Ranking nanobody variants against a Paenibacillus DUF4183 protein

The target is a DUF4183 domain-containing protein from the bacterium Paenibacillus. The site is a patch of beta strands and neighbouring loops, with mostly hydrophobic side chains on the strands and mostly polar or charged ones on the loops.

The target sequence: MRLKRKKRIRKTKHSGSLRILQAKTAVFVTFSDGIRRIYRNRDQDPSYGRVRIPDPRTVSYMNLFVNAVLQPSSVYRVSRGKLRLRSPELPEKGVPIMLQFVTILGKHSRGCRGRKTATTCRSPHKVR

The starting nanobody: QVQLVESGGGLVQAGGSLRLSCAASGFTFDILSDAWFRRAPGKEREFVAAIRGSDGKTYYTDSVKGRFTISRDHAKNTVSLQMNSLRPEDTAVYYCARWVLVTVGGTTRLLAYWGQGTRVTVSA

A model of the two together, with the target as the first chain:
């Protein structure tokens, strides 16, 4: 299993409080040339969409897969528009690199909905 | 389920040529990449060549560049490796690999499939 799993809350005697949150995923897919450590938005394989690498602070978590193997967070860094590999050895040329971004969404409360005067209240709300 | 079967290996003299084929069968998702890897006796598996599913861009390890050509036939669902100007150091078991990207229930998975390998021996 390659995806970061949500933590599951074990049911207790008070079973009515478990809630499953929605999650959005996006994937940045590219291929190693065996040489580069830095990958940018333009390196995205276009057949799998055009995903821009977000600022990591705007997503809930991320996973890096190299050759379908999940990588520990200590061997790479992500910033807006950029993936940097920091592992001692580079991936073999031609193997796929997938950077997955997961955003866990809270149910939007009635923030601006039901308000009659808010000027910006029609914007979608982000996870709180 | 995808199955990959390599063929075309054998014994050849240095300077000779071989063409490997990899036949894919079974249910196929969107192909991210097809590739050839090799494992020489006593060594770890190493990358040889790849062809990207989306646009057919090709990649080669430096030691085979200019001598080997990877190609794909969509109609026959095969990927091939034309190997020219073979050298004794090209002796290995050659494996084809396919990576696919599958989205189920909003979750995207990267799956890898491997063939059993075909042996290539290059004699001096």
């Amino acid at each position: 299993m390659r995806l970061k799993r949500k933590k599951r809350i074990r049911k207790t005697k008070h079973s009515g409080s478990l809630r499953i949150l929605q999650a959005k995923t996006a994937v940045f897919v590219t291929f190693s040339d065996g040489i580069r450590r830095i990958y940018r938005n333009r390196d995205q394989d276009p057949s799998y969409g055009r995903v821009r690498i977000p600022d990591p602070r705007t997503v809930s978590y991320m996973n890096l897969f190299v050759n379908a193997v999940l990588q520990p967070s200590s061997v790479y860094r992500v910033s807006r528009g950029k993936l940097r590999l920091r592992s001692p050895e580079l991936p073999e040329k031609g193997v796929p690199i997938m950077l997955q971004f997961v955003t866990i969404l809270g149910k939007h409360s009635r923030g601006c909905r039901g308000r009659k005067t808010a000027t910006t209240c029609r914007s979608p709300h982000k996870v709180r | 389920q995808v199955q990959l079967v390599e063929s075309g290996g054998g014994l050849v003299q240095a300077g000779g040529s071989l063409r490997l084929s990899c036949a894919a069968s079974g249910f196929t998702f969107d192909i991210l990449s097809d590739a050839w890897f090799r494992r020489a006796p006593g060594k770890e598996r190493e990358f040889v060549a790849a062809i990207r599913g989306s646009d057919g861009k090709t990649y080669y390890t430096d030691s085979v560049k200019g001598r080997f050509t990877i190609s794909r036939d969509h109609a026959k669902n095969t990927v091939s490796l034309q190997m020219n100007s073979l050298r004794p150091e090209d002796t290995a078991v050659y494996y084809c690999a396919r990576w696919v990207l599958v989205t189920v229930g909003g979750t995207t998975r990267l799956l890898a499939y491997w063939g059993q390998g075909t042996r290539v021996t290059v004699s001096a």

All structures and binding outcomes here are computational predictions, and none has been measured. Residues are numbered sequentially along each chain, without an antibody numbering scheme.

In the starting model, the nanobody's first two binding loops, CDR1 and CDR2, lie around the target's Phe31, Asp45 and Tyr48. CDR3 reaches across the target's Thr25, Val27, Asn67 and Pro96, while framework residues meet the target's Glu92 to Gly94. Each variant is compared with the parent sequence, meaning the best design up to that point.

The first variant, W99F, ranks worse than the parent. In CDR3, Trp99 hydrogen-bonds to the target's Asn67 and rests against both that residue and Pro96. With phenylalanine, the nanobody cannot be placed reliably on the target. The smaller ring has no hydrogen-bond donor, so either lost surface or the lost bond could be responsible.

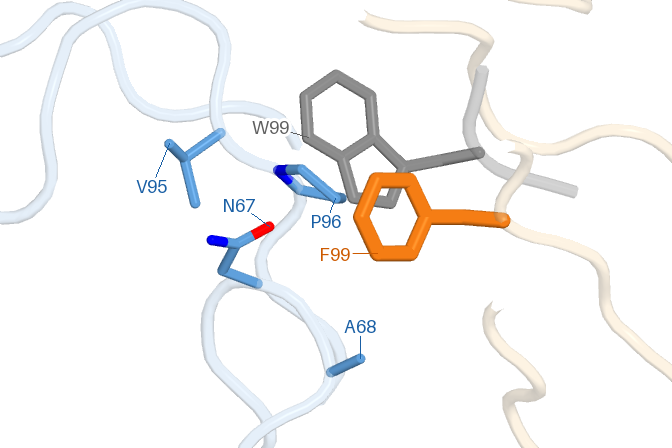
W99F is shown near the target's Asn67, Ala68, Val95 and Pro96, with the old side chain in gray, the new one in orange and target residues in blue. Each close-up shows one of several predicted models, with close polar atoms joined by dashes; the text goes by what most predictions agree on, which may be fewer bonds.

With S33M in CDR1, predicted affinity falls. The binder's Ser33 sits against the target's Phe31, and the methionine variant yields no dependable model of the complex. Methionine often pairs well with an aromatic ring, but there may be too little room for it here.

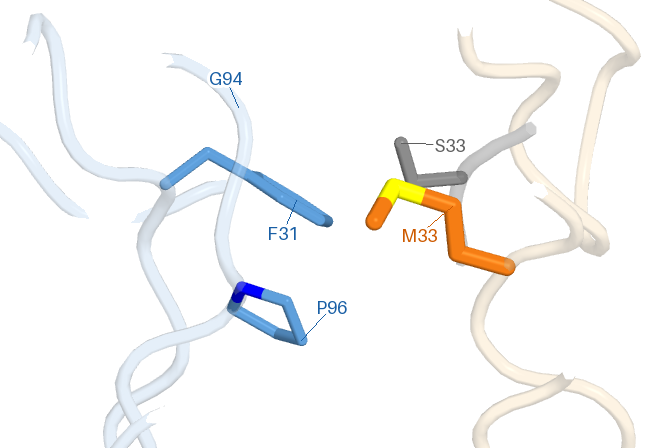
S33M is shown beside the target's Phe31, Gly94 and Pro96.

D30R, also in CDR1, ranks better. Aspartate only grazes the target's Tyr48, whereas arginine lies against it and hydrogen-bonds to the backbone of the target's Ser47. The longer side chain probably helps by reaching this loop, and its positive charge may suit a stretch that includes the target's Asp45. This variant becomes the parent sequence.

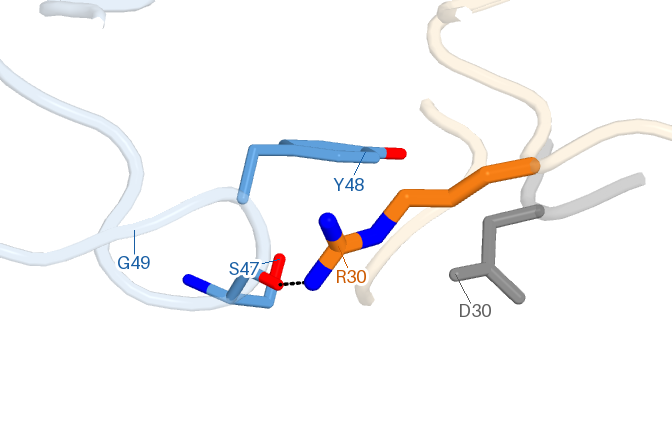
D30R is shown with the target's Ser47, Tyr48 and Gly49.

Predicted affinity falls sharply with W99H. In the current parent, Trp99 hydrogen-bonds to the target's Asn67 and contacts Val95 and Pro96 as well. Histidine gives no trustworthy binding arrangement. Its ring can donate a hydrogen bond, so a donor alone seems insufficient without tryptophan's reach and broad nonpolar face.

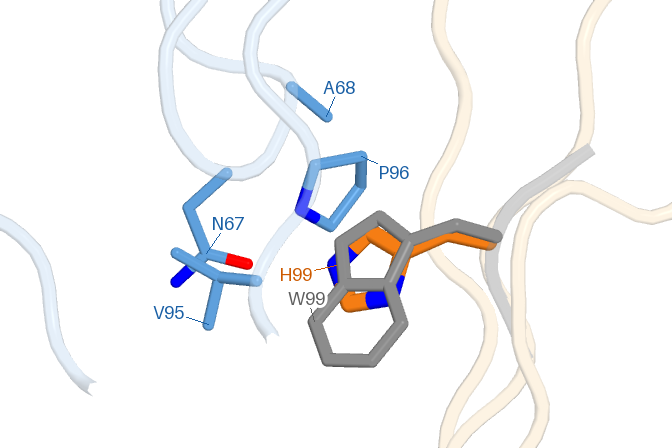
W99H is laid onto the parent's pose, near the target's Asn67, Ala68, Val95 and Pro96.

The CDR2 mutation R52Y ranks about the same as the parent. Arginine touches the target's Phe31 and forms a salt bridge with Asp45, while tyrosine keeps only the Phe31 contact. Elsewhere, the binder's Arg30 and Ser54 lose their hydrogen bonds to the target's Ser47 and Asp45, respectively. In exchange, the binder's Ser33 settles against Phe31, and the target's Glu92 gains a contact with the binder's Phe37 and a salt bridge with its Arg45. These changes appear to cancel, and the mutation is not kept.

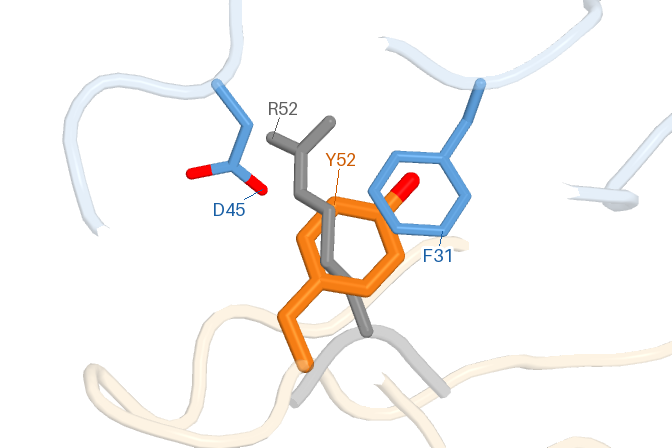
R52Y is shown next to the target's Phe31 and Asp45.

A50P/L111N leaves predicted affinity essentially unchanged. In CDR2, proline sits against the target's Gly94, which alanine only brushes, and the framework's Phe47 gains contact with the target's Gly94 and Val95. In CDR3, Leu111 has a marginal contact with the target's Ala68, and asparagine makes no consistent contact. Both mutations could be neutral, or one could offset the other. Neither is carried forward.

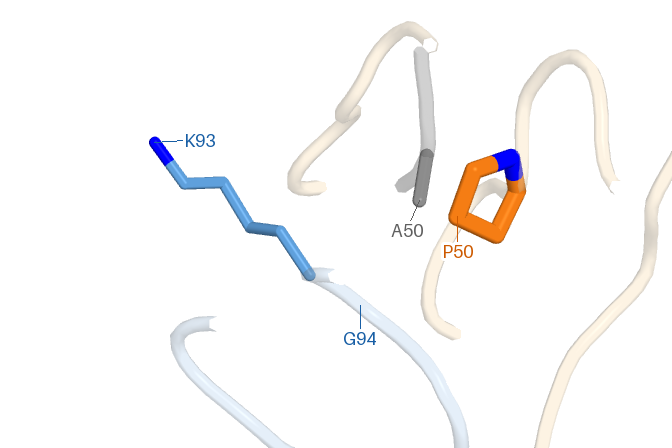
A50P is shown by the target's Lys93 and Gly94.

The I31L variant ranks worse. This CDR1 position hydrogen-bonds through its backbone to the target's Tyr48, with either side chain. The contacts do not explain the result, though isoleucine's branch close to the backbone might help shape the loop.

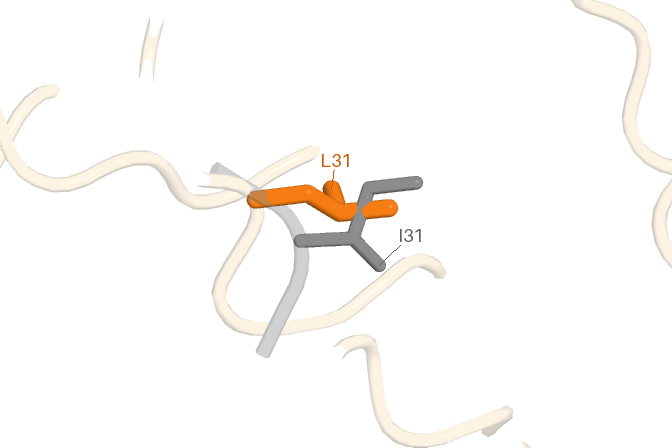
I31L is shown alone, with no target residue near enough to draw.

W99K ranks far worse. Lysine replaces the rings that meet the target's Asn67, Val95 and Pro96 with a flexible, charged chain, and the nanobody's placement becomes uncertain. Taken with phenylalanine and histidine, this suggests that the site favors tryptophan's combination of a large flat surface and a well-placed donor.

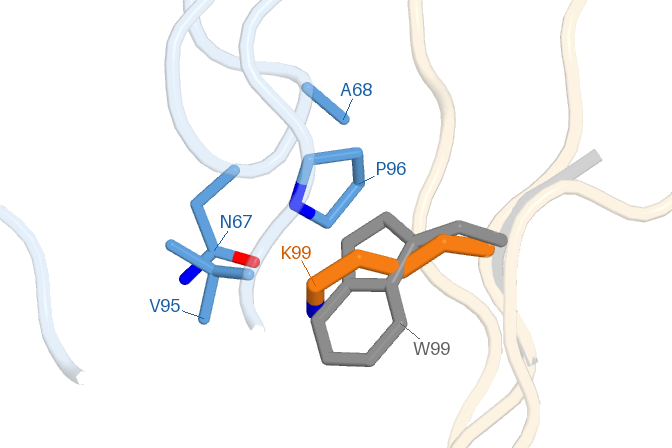
W99K is laid onto the parent's pose, beside the target's Asn67, Ala68, Val95 and Pro96.

When S33M is made in the parent carrying Arg30, predicted affinity falls steeply. Here the binder's Ser33 only skims the target's Phe31 and Gly94, yet methionine again leaves no reliable complex. A residue with little contact can still matter, plausibly because its small size lets the two surfaces approach.

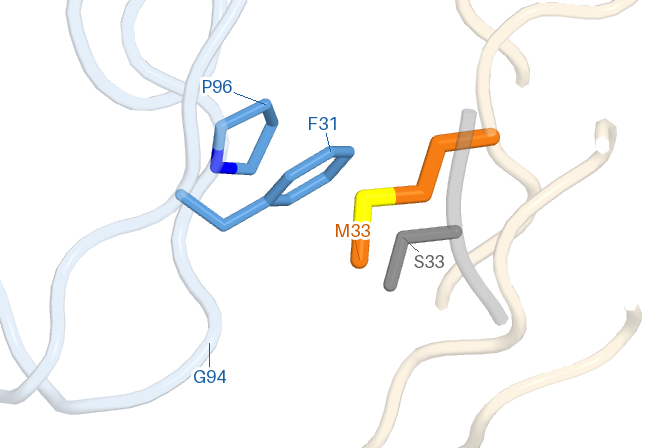
S33M is shown with the target's Phe31, Gly94 and Pro96.

The double mutation R30E/L101T ranks far below the parent. Arg30 in CDR1 and Leu101 in CDR3 both lean on the target's Tyr48, and Arg30 also bonds to the backbone of the target's Ser47. The variant has no convincing bound position. Glutamate restores a negative charge at position 30 and threonine offers less hydrophobic surface than leucine, but their effects cannot be separated.

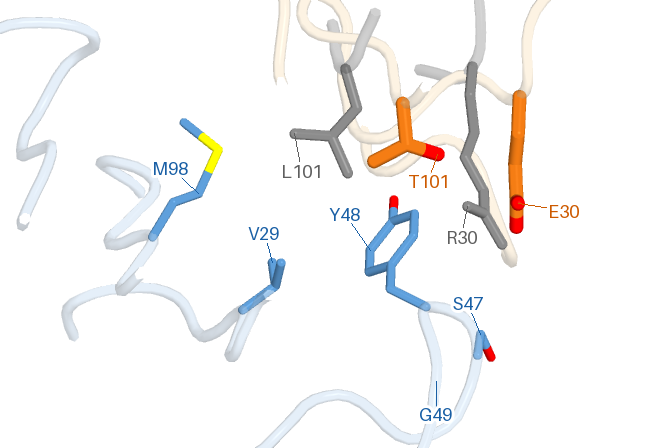
R30E/L101T is shown among the target's Val29, Ser47, Tyr48, Gly49 and Met98.

With T108V in CDR3, the design ranks worse. Both residues touch the target's Val27 and make a backbone hydrogen bond to its Gln100, and valine adds a contact with the target's Thr25. The contacts therefore offer no explanation for the drop. Valine has a methyl where threonine has a hydroxyl, so some polarity may be useful here.

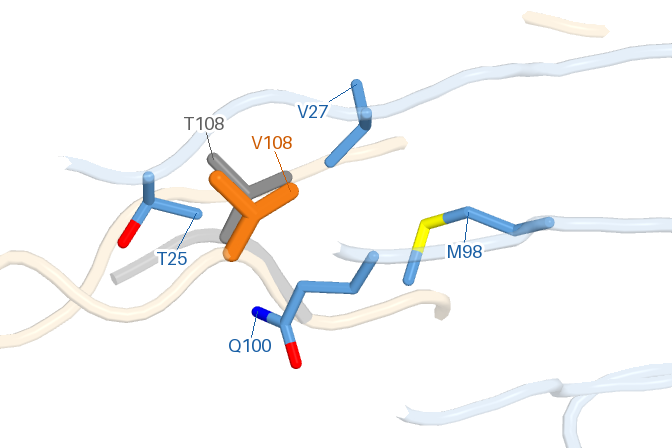
T108V is shown near the target's Thr25, Val27, Met98 and Gln100.

Predicted affinity falls for S54Q/T108H. In CDR2, Ser54 hydrogen-bonds to the target's Asp45 and Ser47, and it meets Tyr48 through both packing and a backbone hydrogen bond. Glutamine merely rests against Ser47. His108 preserves threonine's contacts with the target's Val27 and Gln100, while the binder's Leu32 loses touch with the target's Val29. The lost bonds at position 54 are a plausible cause, although neither mutation is tested alone.

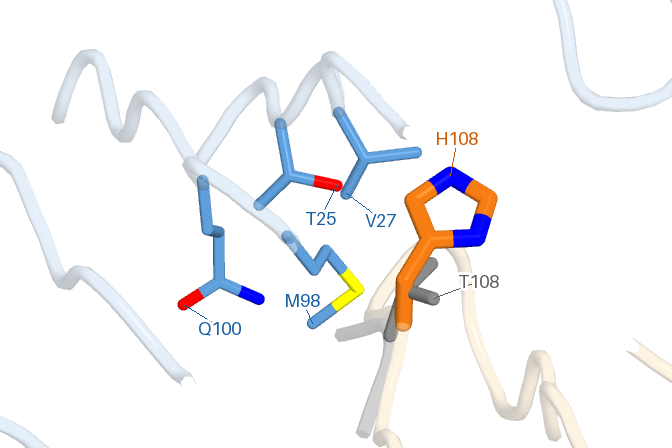
T108H is shown with the target's Thr25, Val27, Met98 and Gln100.

L32E brings a large fall in predicted affinity. Leu32 in CDR1 nestles among the target's Val29, Phe31 and Tyr48, with a backbone hydrogen bond to the tyrosine. The glutamate variant cannot be positioned with confidence, probably because burying a charge among these hydrophobic and aromatic side chains is costly.

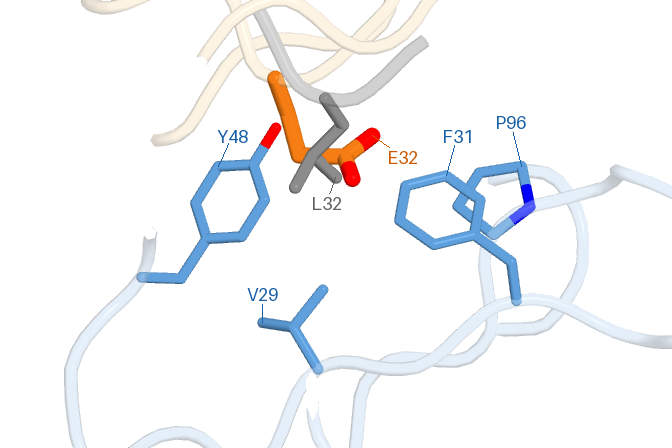
L32E is shown among the target's Val29, Phe31, Tyr48 and Pro96.

S54W ranks much worse than the parent. Serine fits closely against the target's Asp45, Ser47 and Tyr48, whereas tryptophan produces no dependable complex. As with the glutamine variant, the likely reading is that this loop accommodates a small hydroxyl group better than a bulky side chain.

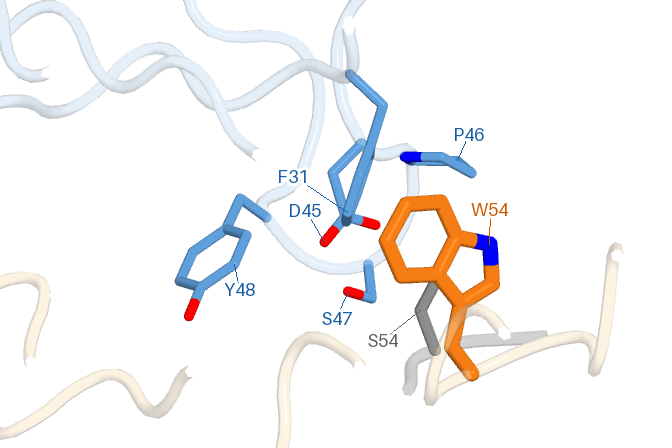
S54W is shown beside the target's Phe31 and Asp45 through Tyr48.

With L110M in CDR3, predicted affinity rises sharply. In the parent, Leu110 contacts the target's Phe65, Ala68 and Met98. Methionine keeps these and extends to Pro96 and Ile97, suggesting that its longer, unbranched chain follows this hydrophobic surface more closely. The gain comes despite losses elsewhere: the binder's Leu32 gives up its contact with the target's Val29 and its backbone bond to Tyr48, and the binder's Arg52 loses its salt bridge to Asp45. L110M joins D30R in the parent sequence.

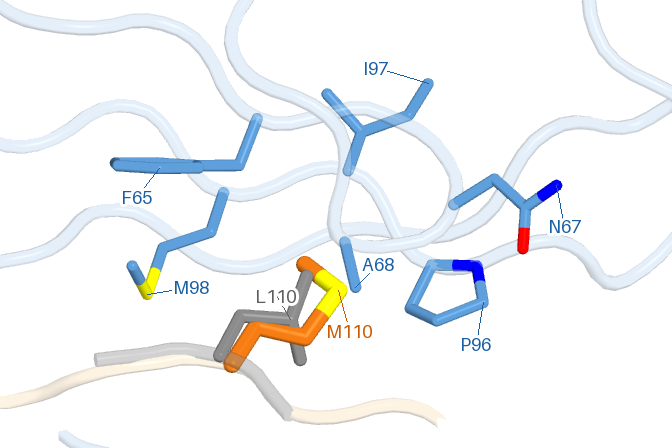
L110M is shown with the target's Phe65, Asn67, Ala68, Pro96, Ile97 and Met98.

At the neighbouring position, L111S ranks worse. Leucine and serine both make only glancing contact with the target's Ala68, and the binder's Met110 picks up a contact with the target's Asn67. Nothing in these contacts accounts for the decline. Leucine, which stays, may help support the shape of CDR3.

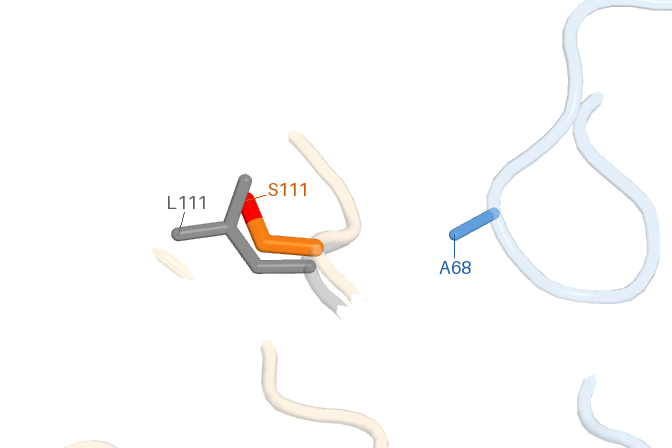
L111S is shown next to the target's Ala68.

The R52I/R109S variant ranks better. In this parent, Arg52 touches the target's Phe31 without forming a salt bridge, and isoleucine contacts both Phe31 and the target's Gly94. In CDR3, position 109 only brushes the target's Met98, as either arginine or serine. A compact hydrophobic residue may suit position 52 better than an unpaired arginine or the larger tyrosine tried in an earlier parent, but the gain cannot be assigned to either mutation alone. Both are kept.

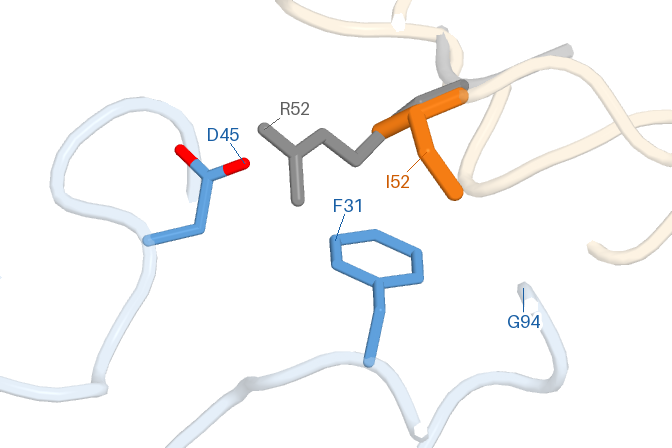
R52I is shown near the target's Phe31, Asp45 and Gly94.

The best design of the series carries D30R/R52I/R109S/L110M. It ranks far better than the starting nanobody, and its interface is predicted with confidence.

Its sequence: QVQLVESGGGLVQAGGSLRLSCAASGFTFRILSDAWFRRAPGKEREFVAAIIGSDGKTYYTDSVKGRFTISRDHAKNTVSLQMNSLRPEDTAVYYCARWVLVTVGGTTSMLAYWGQGTRVTVSA

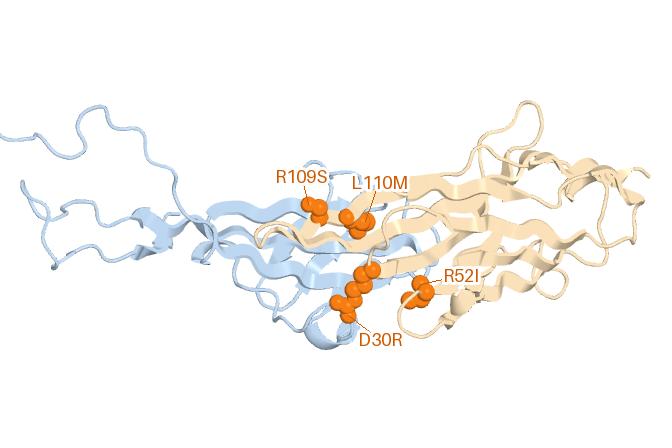
The whole final complex is shown with the target in pale blue, the binder in pale orange and the side chains that differ from the start as orange spheres.

The predictions favor a binder that covers the target's hydrophobic strands with well-fitted side chains and hydrogen-bonds to the surrounding loops. In CDR3, that means tryptophan at 99 against the target's Asn67, Val95 and Pro96, and methionine at 110 across Phe65, Ala68, Pro96 and Met98. Around the target's Phe31 and Tyr48, the favored binder residues are arginine at 30, hydrophobic leucine at 32 and small serines at 33 and 54. In the final model, those serines hydrogen-bond to the target's Gly94 backbone and Asp45, respectively. Isoleucine at 52, leucine at 101 and serine at 109 are supported only by paired mutations. The binder's Phe47, Tyr59, Tyr60 and Asp62 also gather around the target's Lys93, with Asp62 forming a salt bridge, though no variant tests them.

The predictions disfavor smaller rings or lysine at binder position 99, bulk at 33 or 54, and negative charge at 32 and probably at 30. They also favor keeping the binder's Ile31, Thr108 and Leu111, where single substitutions rank worse even though the modelled contacts are preserved.